Student: The target site includes the very first residue of its chain, a methionine. What are we looking at?

Tutor: A protein adenylyltransferase, or possibly one domain of it, and a nanobody designed against it.

Target: MITLEDARRVIREHFDELRKLYGVKDIEIFGSYARNEQRTDSDLDLLVEFEQPVGLLTISMLQVHLSELLGVEVDVVPKNSLRKELWDEVSREAVKV

Starting nanobody: QVQLVESGGGSVQAGGSLRLSCAASGSTSSIKAYGWFRQAPGKEREGVAALMPAYDLTYYANSVKGRFTVSLDNAKNTVYLQMNSLKPEDTALYYCAAATGKVRRALAPEQYAYWGQGTQVTVSA

Modelled complex:
């Protein structure tokens, strides 16, 4: 696993590219990485806001791009797709990139 | 093609330190990731530490985090593994590996195409 700080740094360094290619407006890290509980095989969970609604192909392409950039598997959850039941948990732990 | 030669293995008492080296030669500019892996008798080969040079990313298994440090000397094309606070559980044959393709899981051995012959590390109680 990589550190939360390294993940944040590399994503920030490439944010303009992500915005241009995928319409990314905002990224937060949640889950095990945000809690510093990540294991060797943990996915990096990202909560992503897009400038316009996107389809599954765009989400998949973003996941592959970030996974290859960071050397870990990335899971992208669109912010507008987050179930209401999870909002409190995710909001409590989420870390701005 | 890439060739990798490990050195620095040996025997040490628990609590001690060792530094492993891995000299890379050949098409080293094509290397996307360097990895250190280990295999104890009767166990599967496991990722220990890795480094992706392009963005200075380092990776550690949970079992070694805070004790081991991976680093790269680009001028010498040499990767190091500094192992501190060694435990008997760290006893294994340690391998250096390199990947030239896309890497989505830096600690997964199947991501690596090039391997050294290994250097033995033995930690006694």
């Amino acid at each position: 696993m990589i550190t939360l700080e390294d993940a944040r740094r590399v994503i920030r360094e490439h944010f303009d590219e992500l915005r241009k290619l995928y319409g990314v407006k905002d990224i937060e890290i949640f889950g095990s990485y945000a809690r510093n509980e990540q294991r060797t095989d943990s996915d990096l969970d990202l909560l992503v806001e897009f400038e316009q609604p996107v389809g599954l192909l765009t989400i998949s392409m973003l996941q592959v791009h970030l996974s290859e950039l960071l050397g870990v598997e990335v899971d992208v959850v669109p912010k507008n797709s987050l179930r209401k039941e999870l909002w409190d948990e995710v909001s409590r732990e989420a870390v701005k990139v | 093609q890439v060739q990798l030669v490990e050195s620095g293995g040996g025997s040490v008492q628990a609590g001690g330190s060792l530094r492993l080296s891995c000299a890379a030669s050949g098409s080293t500019s094509s290397i996307k990731a360097y990895g250190w892996f280990r295999q104890a008798p009767g166990k599967e080969r496991e990722g220990v530490a890795a480094l992706m040079p392009a963005y200075d990313l380092t990776y550690y298994a949970n079992s070694v985090k805070g004790r081991f440090t991976v680093s790269l000397d680009n001028a010498k094309n040499t990767v190091y593994l500094q192992m501190n606070s060694l435990k008997p559980e760290d006893t294994a044959l340690y391998y250096c590996a390199a990947a030239t393709g896309k890497v989505r899981r830096a600690l997964a051995p199947e991501q690596y195409a090039y391997w050294g012959q290994g250097t033995q590390v033995t930690v006694s109680a």

Numbering runs sequentially along each chain, not by an antibody scheme. Every structure and effect here comes from a computer prediction of the interface, not from measurement.

Student: Where does the nanobody sit?

Tutor: Its CDR2 lies against the target's M1, I2 and helical residues including V10 and L70. Framework residues meet M1 and the loop around T40, while CDR3 runs along the target from S67 to E73. All mutations are in the nanobody.

Student: Take L57→I/T58→K/E110→S. In CDR2, L57 rests on the target's D6, V10 and L70, and T58 only grazes the target. E110 in CDR3 makes no lasting contact.

Tutor: This variant is expected to be a stronger binder and becomes the parent sequence. I57 packs against I2 and V10, the K58 backbone hydrogen-bonds to D6, and S110 stays clear. Isoleucine may suit that hydrophobic patch, but no mutation can be credited alone.

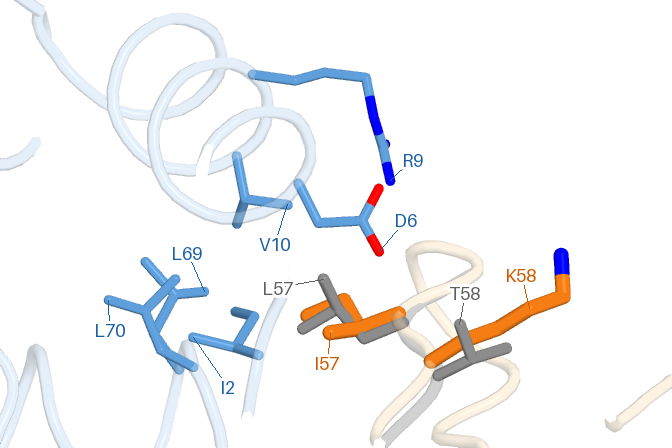
L57→I and T58→K near the target's I2, D6 and V10, with old side chains gray, new ones orange and target residues blue. In every panel, a dashed line is a polar contact in that particular model; a bond that most other predictions lack is treated as absent in the text.

Student: What about K58→T/V103→I? K58 has that bond to D6, and V103 in CDR3 brushes the target's S67, E68 and G71.

Tutor: It should be a much weaker binder, with no reliable pose. Threonine at 58 was tolerated at the start, so the larger residue at 103 is a suspect, though unproven.

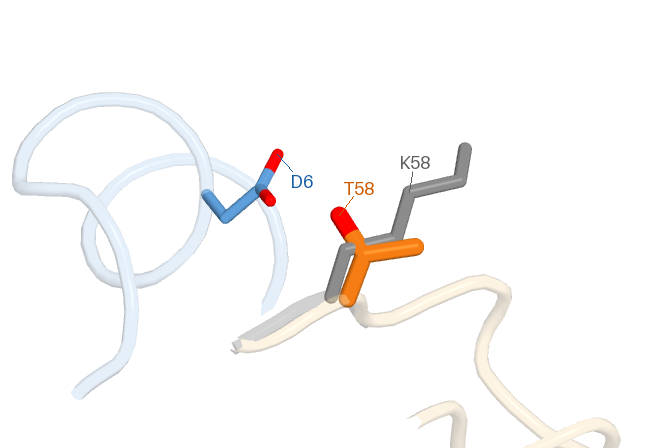
K58→T beside the target's D6.

Student: And I57→S/V103→A, changing the residue against I2 and V10 along with that light CDR3 contact?

Tutor: The prediction is a far weaker binder that cannot be placed confidently. Both side chains shrink, and serine probably covers the hydrophobic patch poorly.

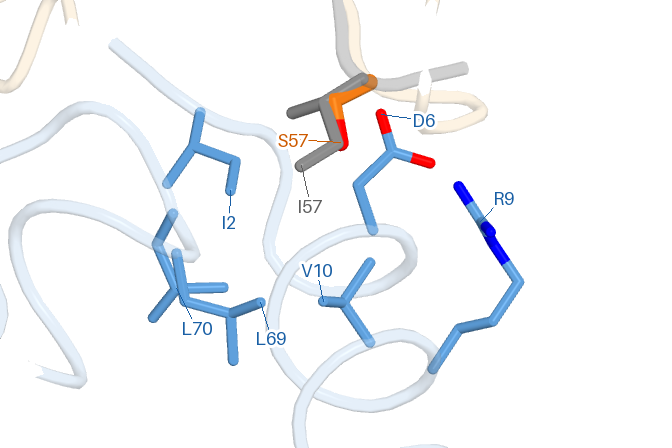
I57→S, overlaid on the parent's pose, near the target's I2, V10 and L70.

Student: R104 in CDR3 lies against S67 and E68, pairs its backbone with V72 and E73, and forms a salt bridge with E73. What does R104→T do?

Tutor: Expected binding is about the same, and the parent sequence stays. Threonine gives up the salt bridge but keeps the backbone pairing and the contacts with S67 and E68, suggesting these matter more than the positive charge.

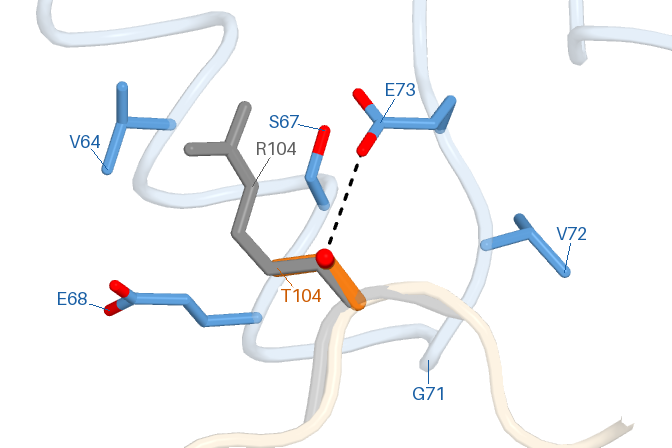
R104→T beside the target's S67, E68, V72 and E73.

Student: Consider K58→T/R105→G. K58 bonds to D6, and R105 in CDR3 leans on E73.

Tutor: A much weaker binder is expected, without a trustworthy pose. Glycine may loosen CDR3 where it pairs with the target, but the reversion at 58 could also contribute.

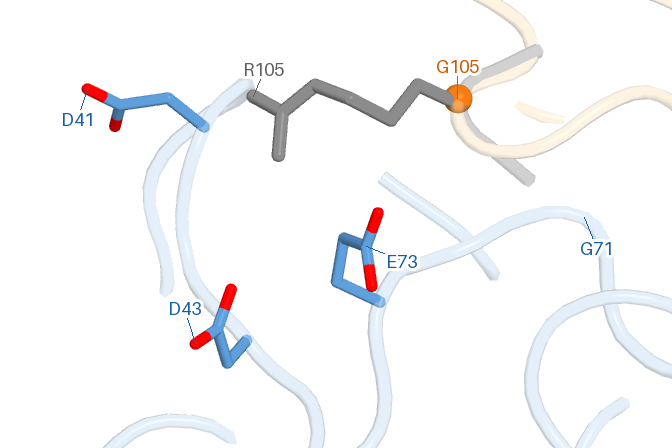
R105→G, overlaid on the parent's pose, near the target's D41, D43 and E73.

Student: Y55 in CDR2 touches H14 and L69, hydrogen-bonds to H14, and bonds to R9 through its backbone. I57 sits on I2 and V10. How does Y55→V/I57→W fare?

Tutor: It comes out as a far weaker binder in the prediction, with no convincing placement. Valine has no side-chain hydrogen bonds to offer, and tryptophan may be too bulky for the patch.

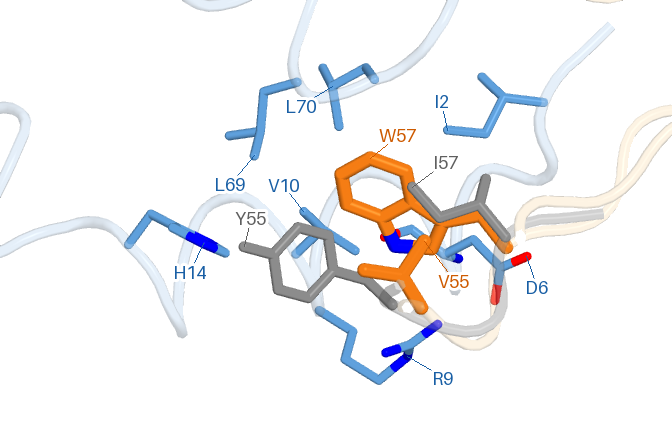
Y55→V and I57→W, overlaid on the parent's pose, near the target's I2, V10, H14 and L69.

Student: Then Y55→R/D56→I? Both old residues reach R9 through their backbones.

Tutor: That should also be a much weaker binder, and its pose is uncertain. Swapping an acid for a hydrophobe while adding arginine makes CDR2 more positive near the target's R9, which may be unfavorable.

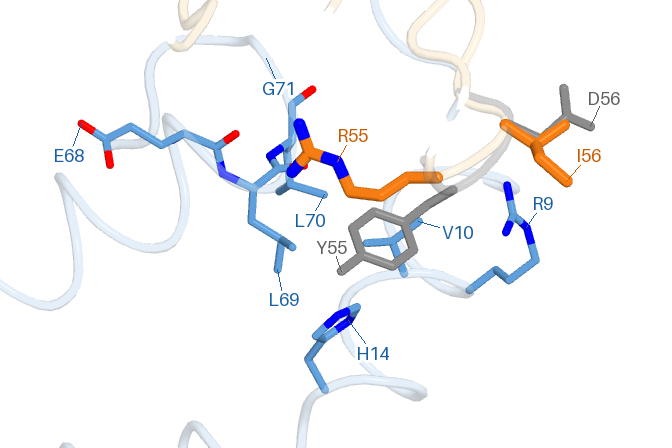
Y55→R and D56→I, overlaid on the parent's pose, near the target's R9, H14 and L69.

Student: A106 in CDR3 makes a backbone-to-backbone hydrogen bond with G71. What happens with A106→V?

Tutor: This single mutation is expected to give a far weaker binder. The bond survives, while the nanobody's N62 loses contact with R39. The contacts hardly explain so large a drop; perhaps a branched side chain is awkward so close to the target's backbone.

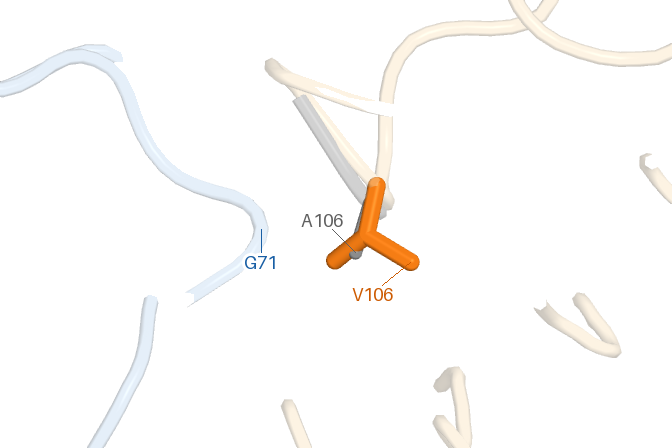
A106→V beside the target's G71.

Student: What about Y55→R alone, replacing the ring against H14 and L69?

Tutor: It is predicted to be a weaker binder. Arginine keeps the R9 bond and L69 contact but loses H14. Elsewhere, the nanobody's K58 and L107 let go of D6 and T40, and R104 switches its salt bridge from E73 to E68. A long, positive side chain seems ill suited here, and the milder drop suggests D56→I added harm earlier.

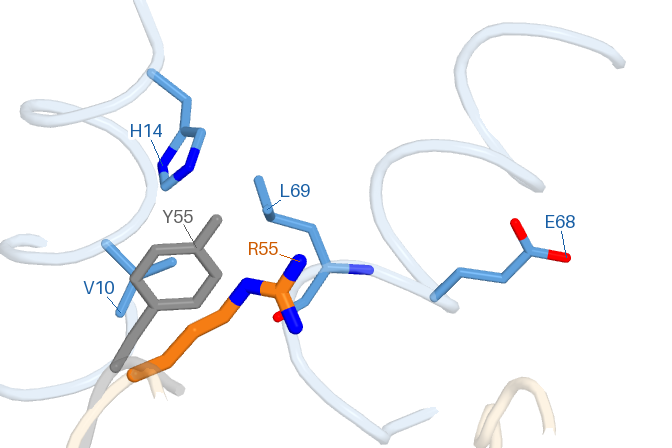
Y55→R near the target's V10, H14, E68 and L69.

Student: K102 in CDR3 lies against E68 and forms a salt bridge with it. And K102→H?

Tutor: Expect a weaker binder. Histidine still touches E68, but the salt bridge goes, as does the contact between N62 and the target's R39. A shorter, mostly neutral side chain probably complements the glutamate less well.

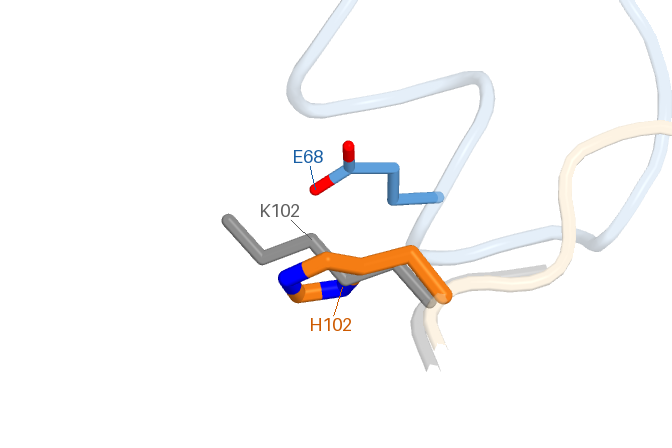
K102→H beside the target's E68.

Student: How about Y55→L/R104→I, changing the partners of H14 and E73 together?

Tutor: The expectation is a much weaker binder with no dependable pose. Both polar side chains become hydrophobic. Since 104 tolerated threonine, leucine at 55 may be the problem, but neither is isolated.

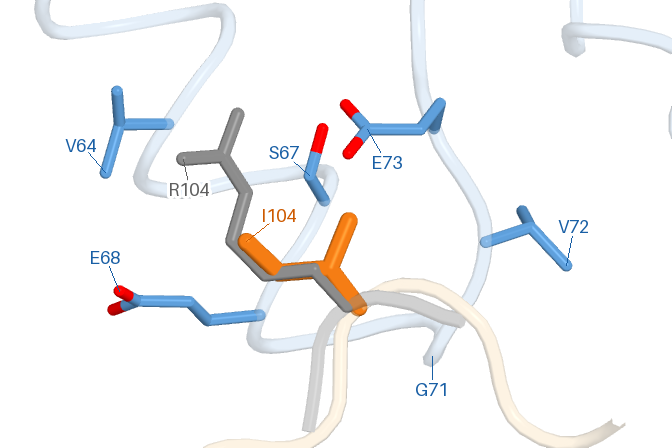
R104→I, overlaid on the parent's pose, near the target's S67, E68, V72 and E73.

Student: Take Y55→Q/L107→Y. Y55 bonds to H14, and L107 in CDR3 rests on T40.

Tutor: Predicted binding is essentially unchanged, so the parent sequence stands. Q55 loses H14 but touches V10 and hydrogen-bonds to the L69 backbone, while Y107 reaches T40 and D41. Neighboring CDR2 contacts also shift. The H14 bond looks replaceable, though the mutations could offset each other.

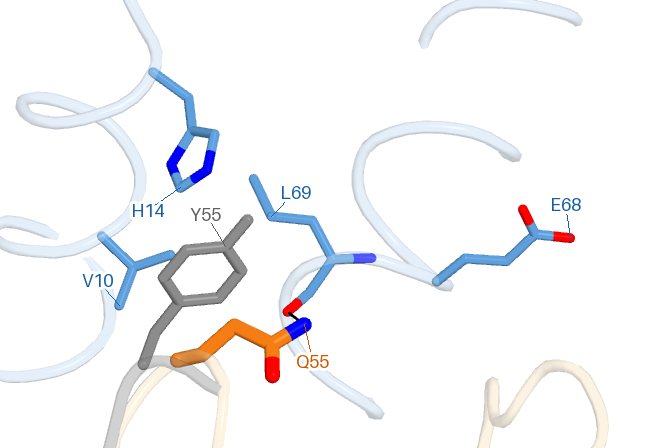
Y55→Q near the target's V10, H14 and L69.

Student: Y59 in CDR2 spreads across M1, I2, L70, G71 and V72 and bonds to the L70 backbone. What does Y59→N do?

Tutor: It is expected to make a stronger binder, and becomes the parent sequence. Asparagine keeps M1 and I2 and hydrogen-bonds to the M1 backbone. The nanobody's M52 and A106 now pack against G71, and N62 against T40, though K58 and L107 lose their holds on D6 and T40. Removing the ring may let the surfaces settle closer.

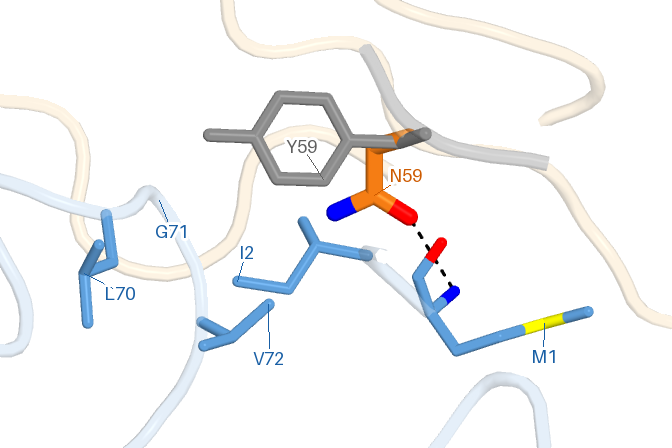
Y59→N among the target's M1, I2, L70, G71 and V72.

Student: And K102→R/L107→F? K102 pairs with E68, while L107 now only skims M1 and T40.

Tutor: A far weaker binder is predicted, with no credible pose. Arginine preserves the charge, so shape or bulk at either position may be responsible.

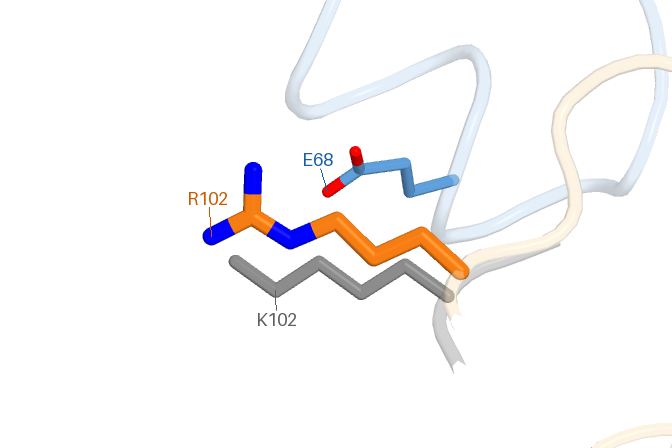
K102→R beside the target's E68.

Student: I57 now covers I2, V10 and L70, and K58 scarcely meets the target. What about I57→W/K58→V?

Tutor: This should be a much weaker binder, again without a clear placement. Both variants carrying W57 fare badly, which fits crowding, although each has another mutation.

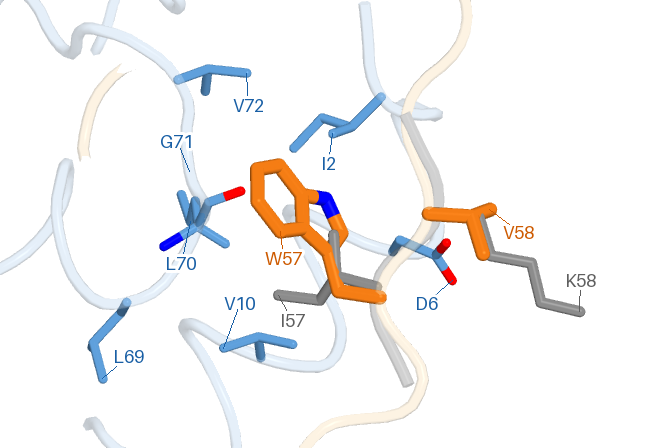
I57→W and K58→V, overlaid on the parent's pose, near the target's I2, D6, V10 and L70.

Student: R104 currently touches V64, S67 and E68, pairs with the V72 backbone and bridges to E73. What follows from R104→E?

Tutor: A weaker binder is expected. Glutamate keeps the backbone pairing but loses V64 and the salt bridge, and sits close to the negative E68. Since neutral threonine was tolerated earlier, repulsion is the likelier cause.

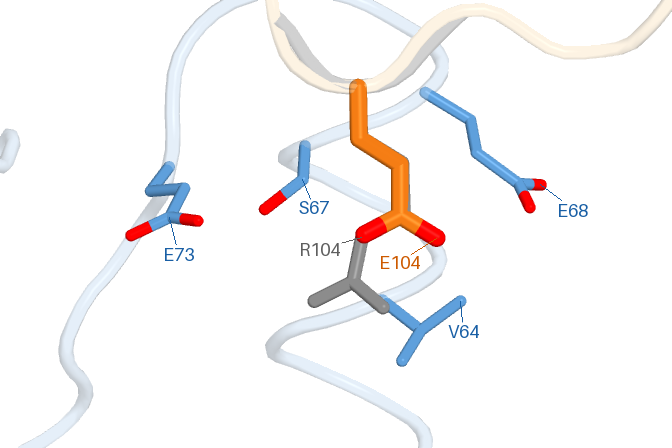
R104→E near the target's V64, S67, E68 and E73.

Student: Consider I57→N/K58→R/N59→W. I57 covers the hydrophobic patch, K58 is peripheral, and N59 bonds to M1.

Tutor: The model points to a far weaker binder and gives no firm pose. Polarity at 57 and renewed bulk at 59 are both plausible causes.

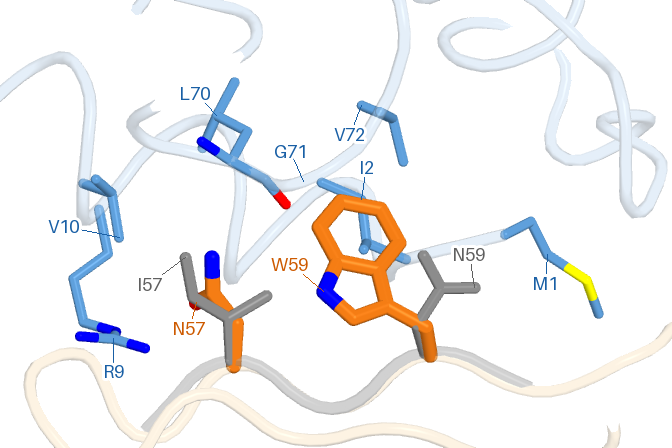
I57→N and N59→W, overlaid on the parent's pose, near the target's M1, I2, V10 and L70.

Student: And D56→L/N59→D? D56 now only brushes D6 and R9, while N59 holds the M1 backbone.

Tutor: It is expected to be a much weaker binder, with an unresolved pose. Aspartate cannot donate a hydrogen bond as asparagine does, and leucine removes an acid near R9. Either could matter.

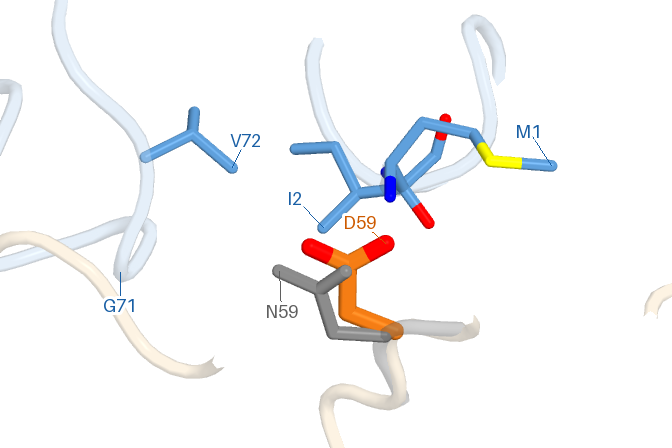
N59→D, overlaid on the parent's pose, near the target's M1, I2 and G71.

Student: What about M52→I/Y55→N? M52 in CDR2 rests on G71, and Y55 touches V10, H14 and L69.

Tutor: This variant is predicted to be a stronger binder and is carried forward. N55 leaves H14, keeps R9 and V10, and hydrogen-bonds to the L69 backbone, while I52 makes only light contact. N59 gains a bond to the G71 backbone, although K102 loses its salt bridge. Compact amides may fit this exposed backbone well, but glutamine's similar bond brought no net gain, and I52 may share the credit.

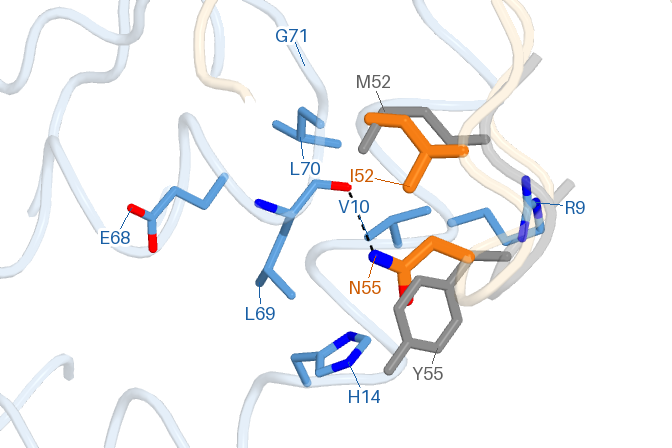
M52→I and Y55→N near the target's R9, V10, L69 and G71.

Student: Which design is best overall?

Tutor: That last one, M52→I/Y55→N/L57→I/T58→K/Y59→N/E110→S relative to the start. It is expected to be a far stronger binder, with a confidently modelled interface.

Final nanobody: QVQLVESGGGSVQAGGSLRLSCAASGSTSSIKAYGWFRQAPGKEREGVAALIPANDIKNYANSVKGRFTVSLDNAKNTVYLQMNSLKPEDTALYYCAAATGKVRRALAPSQYAYWGQGTQVTVSA

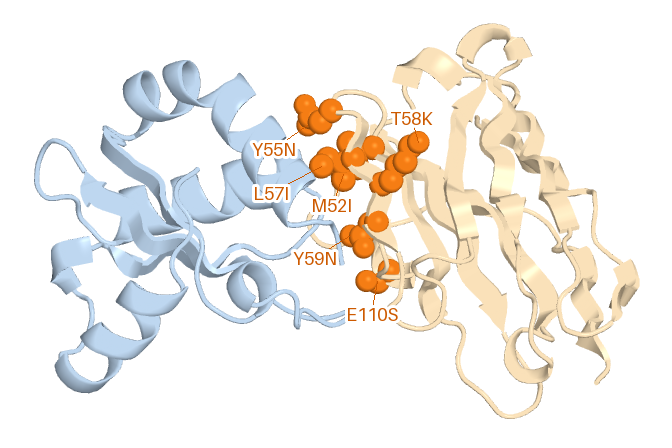
The final complex, with the target pale blue, the nanobody pale orange and side chains changed from the start shown as orange spheres.

Student: So what does this target want?

Tutor: The predictions favor hydrogen bonds to its exposed backbone. Small amides at nanobody positions 55 and 59 reach L69, M1 and G71, framework Y60 and N62 hold M1 and the loop around T40, and the backbone at 104 and 106 pairs with G71 through E73. They also favor a medium-sized hydrophobe at 57 against I2, V10 and L70, alanine at 106, and lysine at 102 beside E68, even though its salt bridge is not always present. Position 104 accepts arginine or threonine.

Avoid arginine at 55, histidine at 102, glutamate at 104 and valine at 106. Very bulky or polar residues at 57, hydrophobes at 55 or 56, and changes at 103 or 105 also look unfavorable, though that evidence comes only from combined mutations.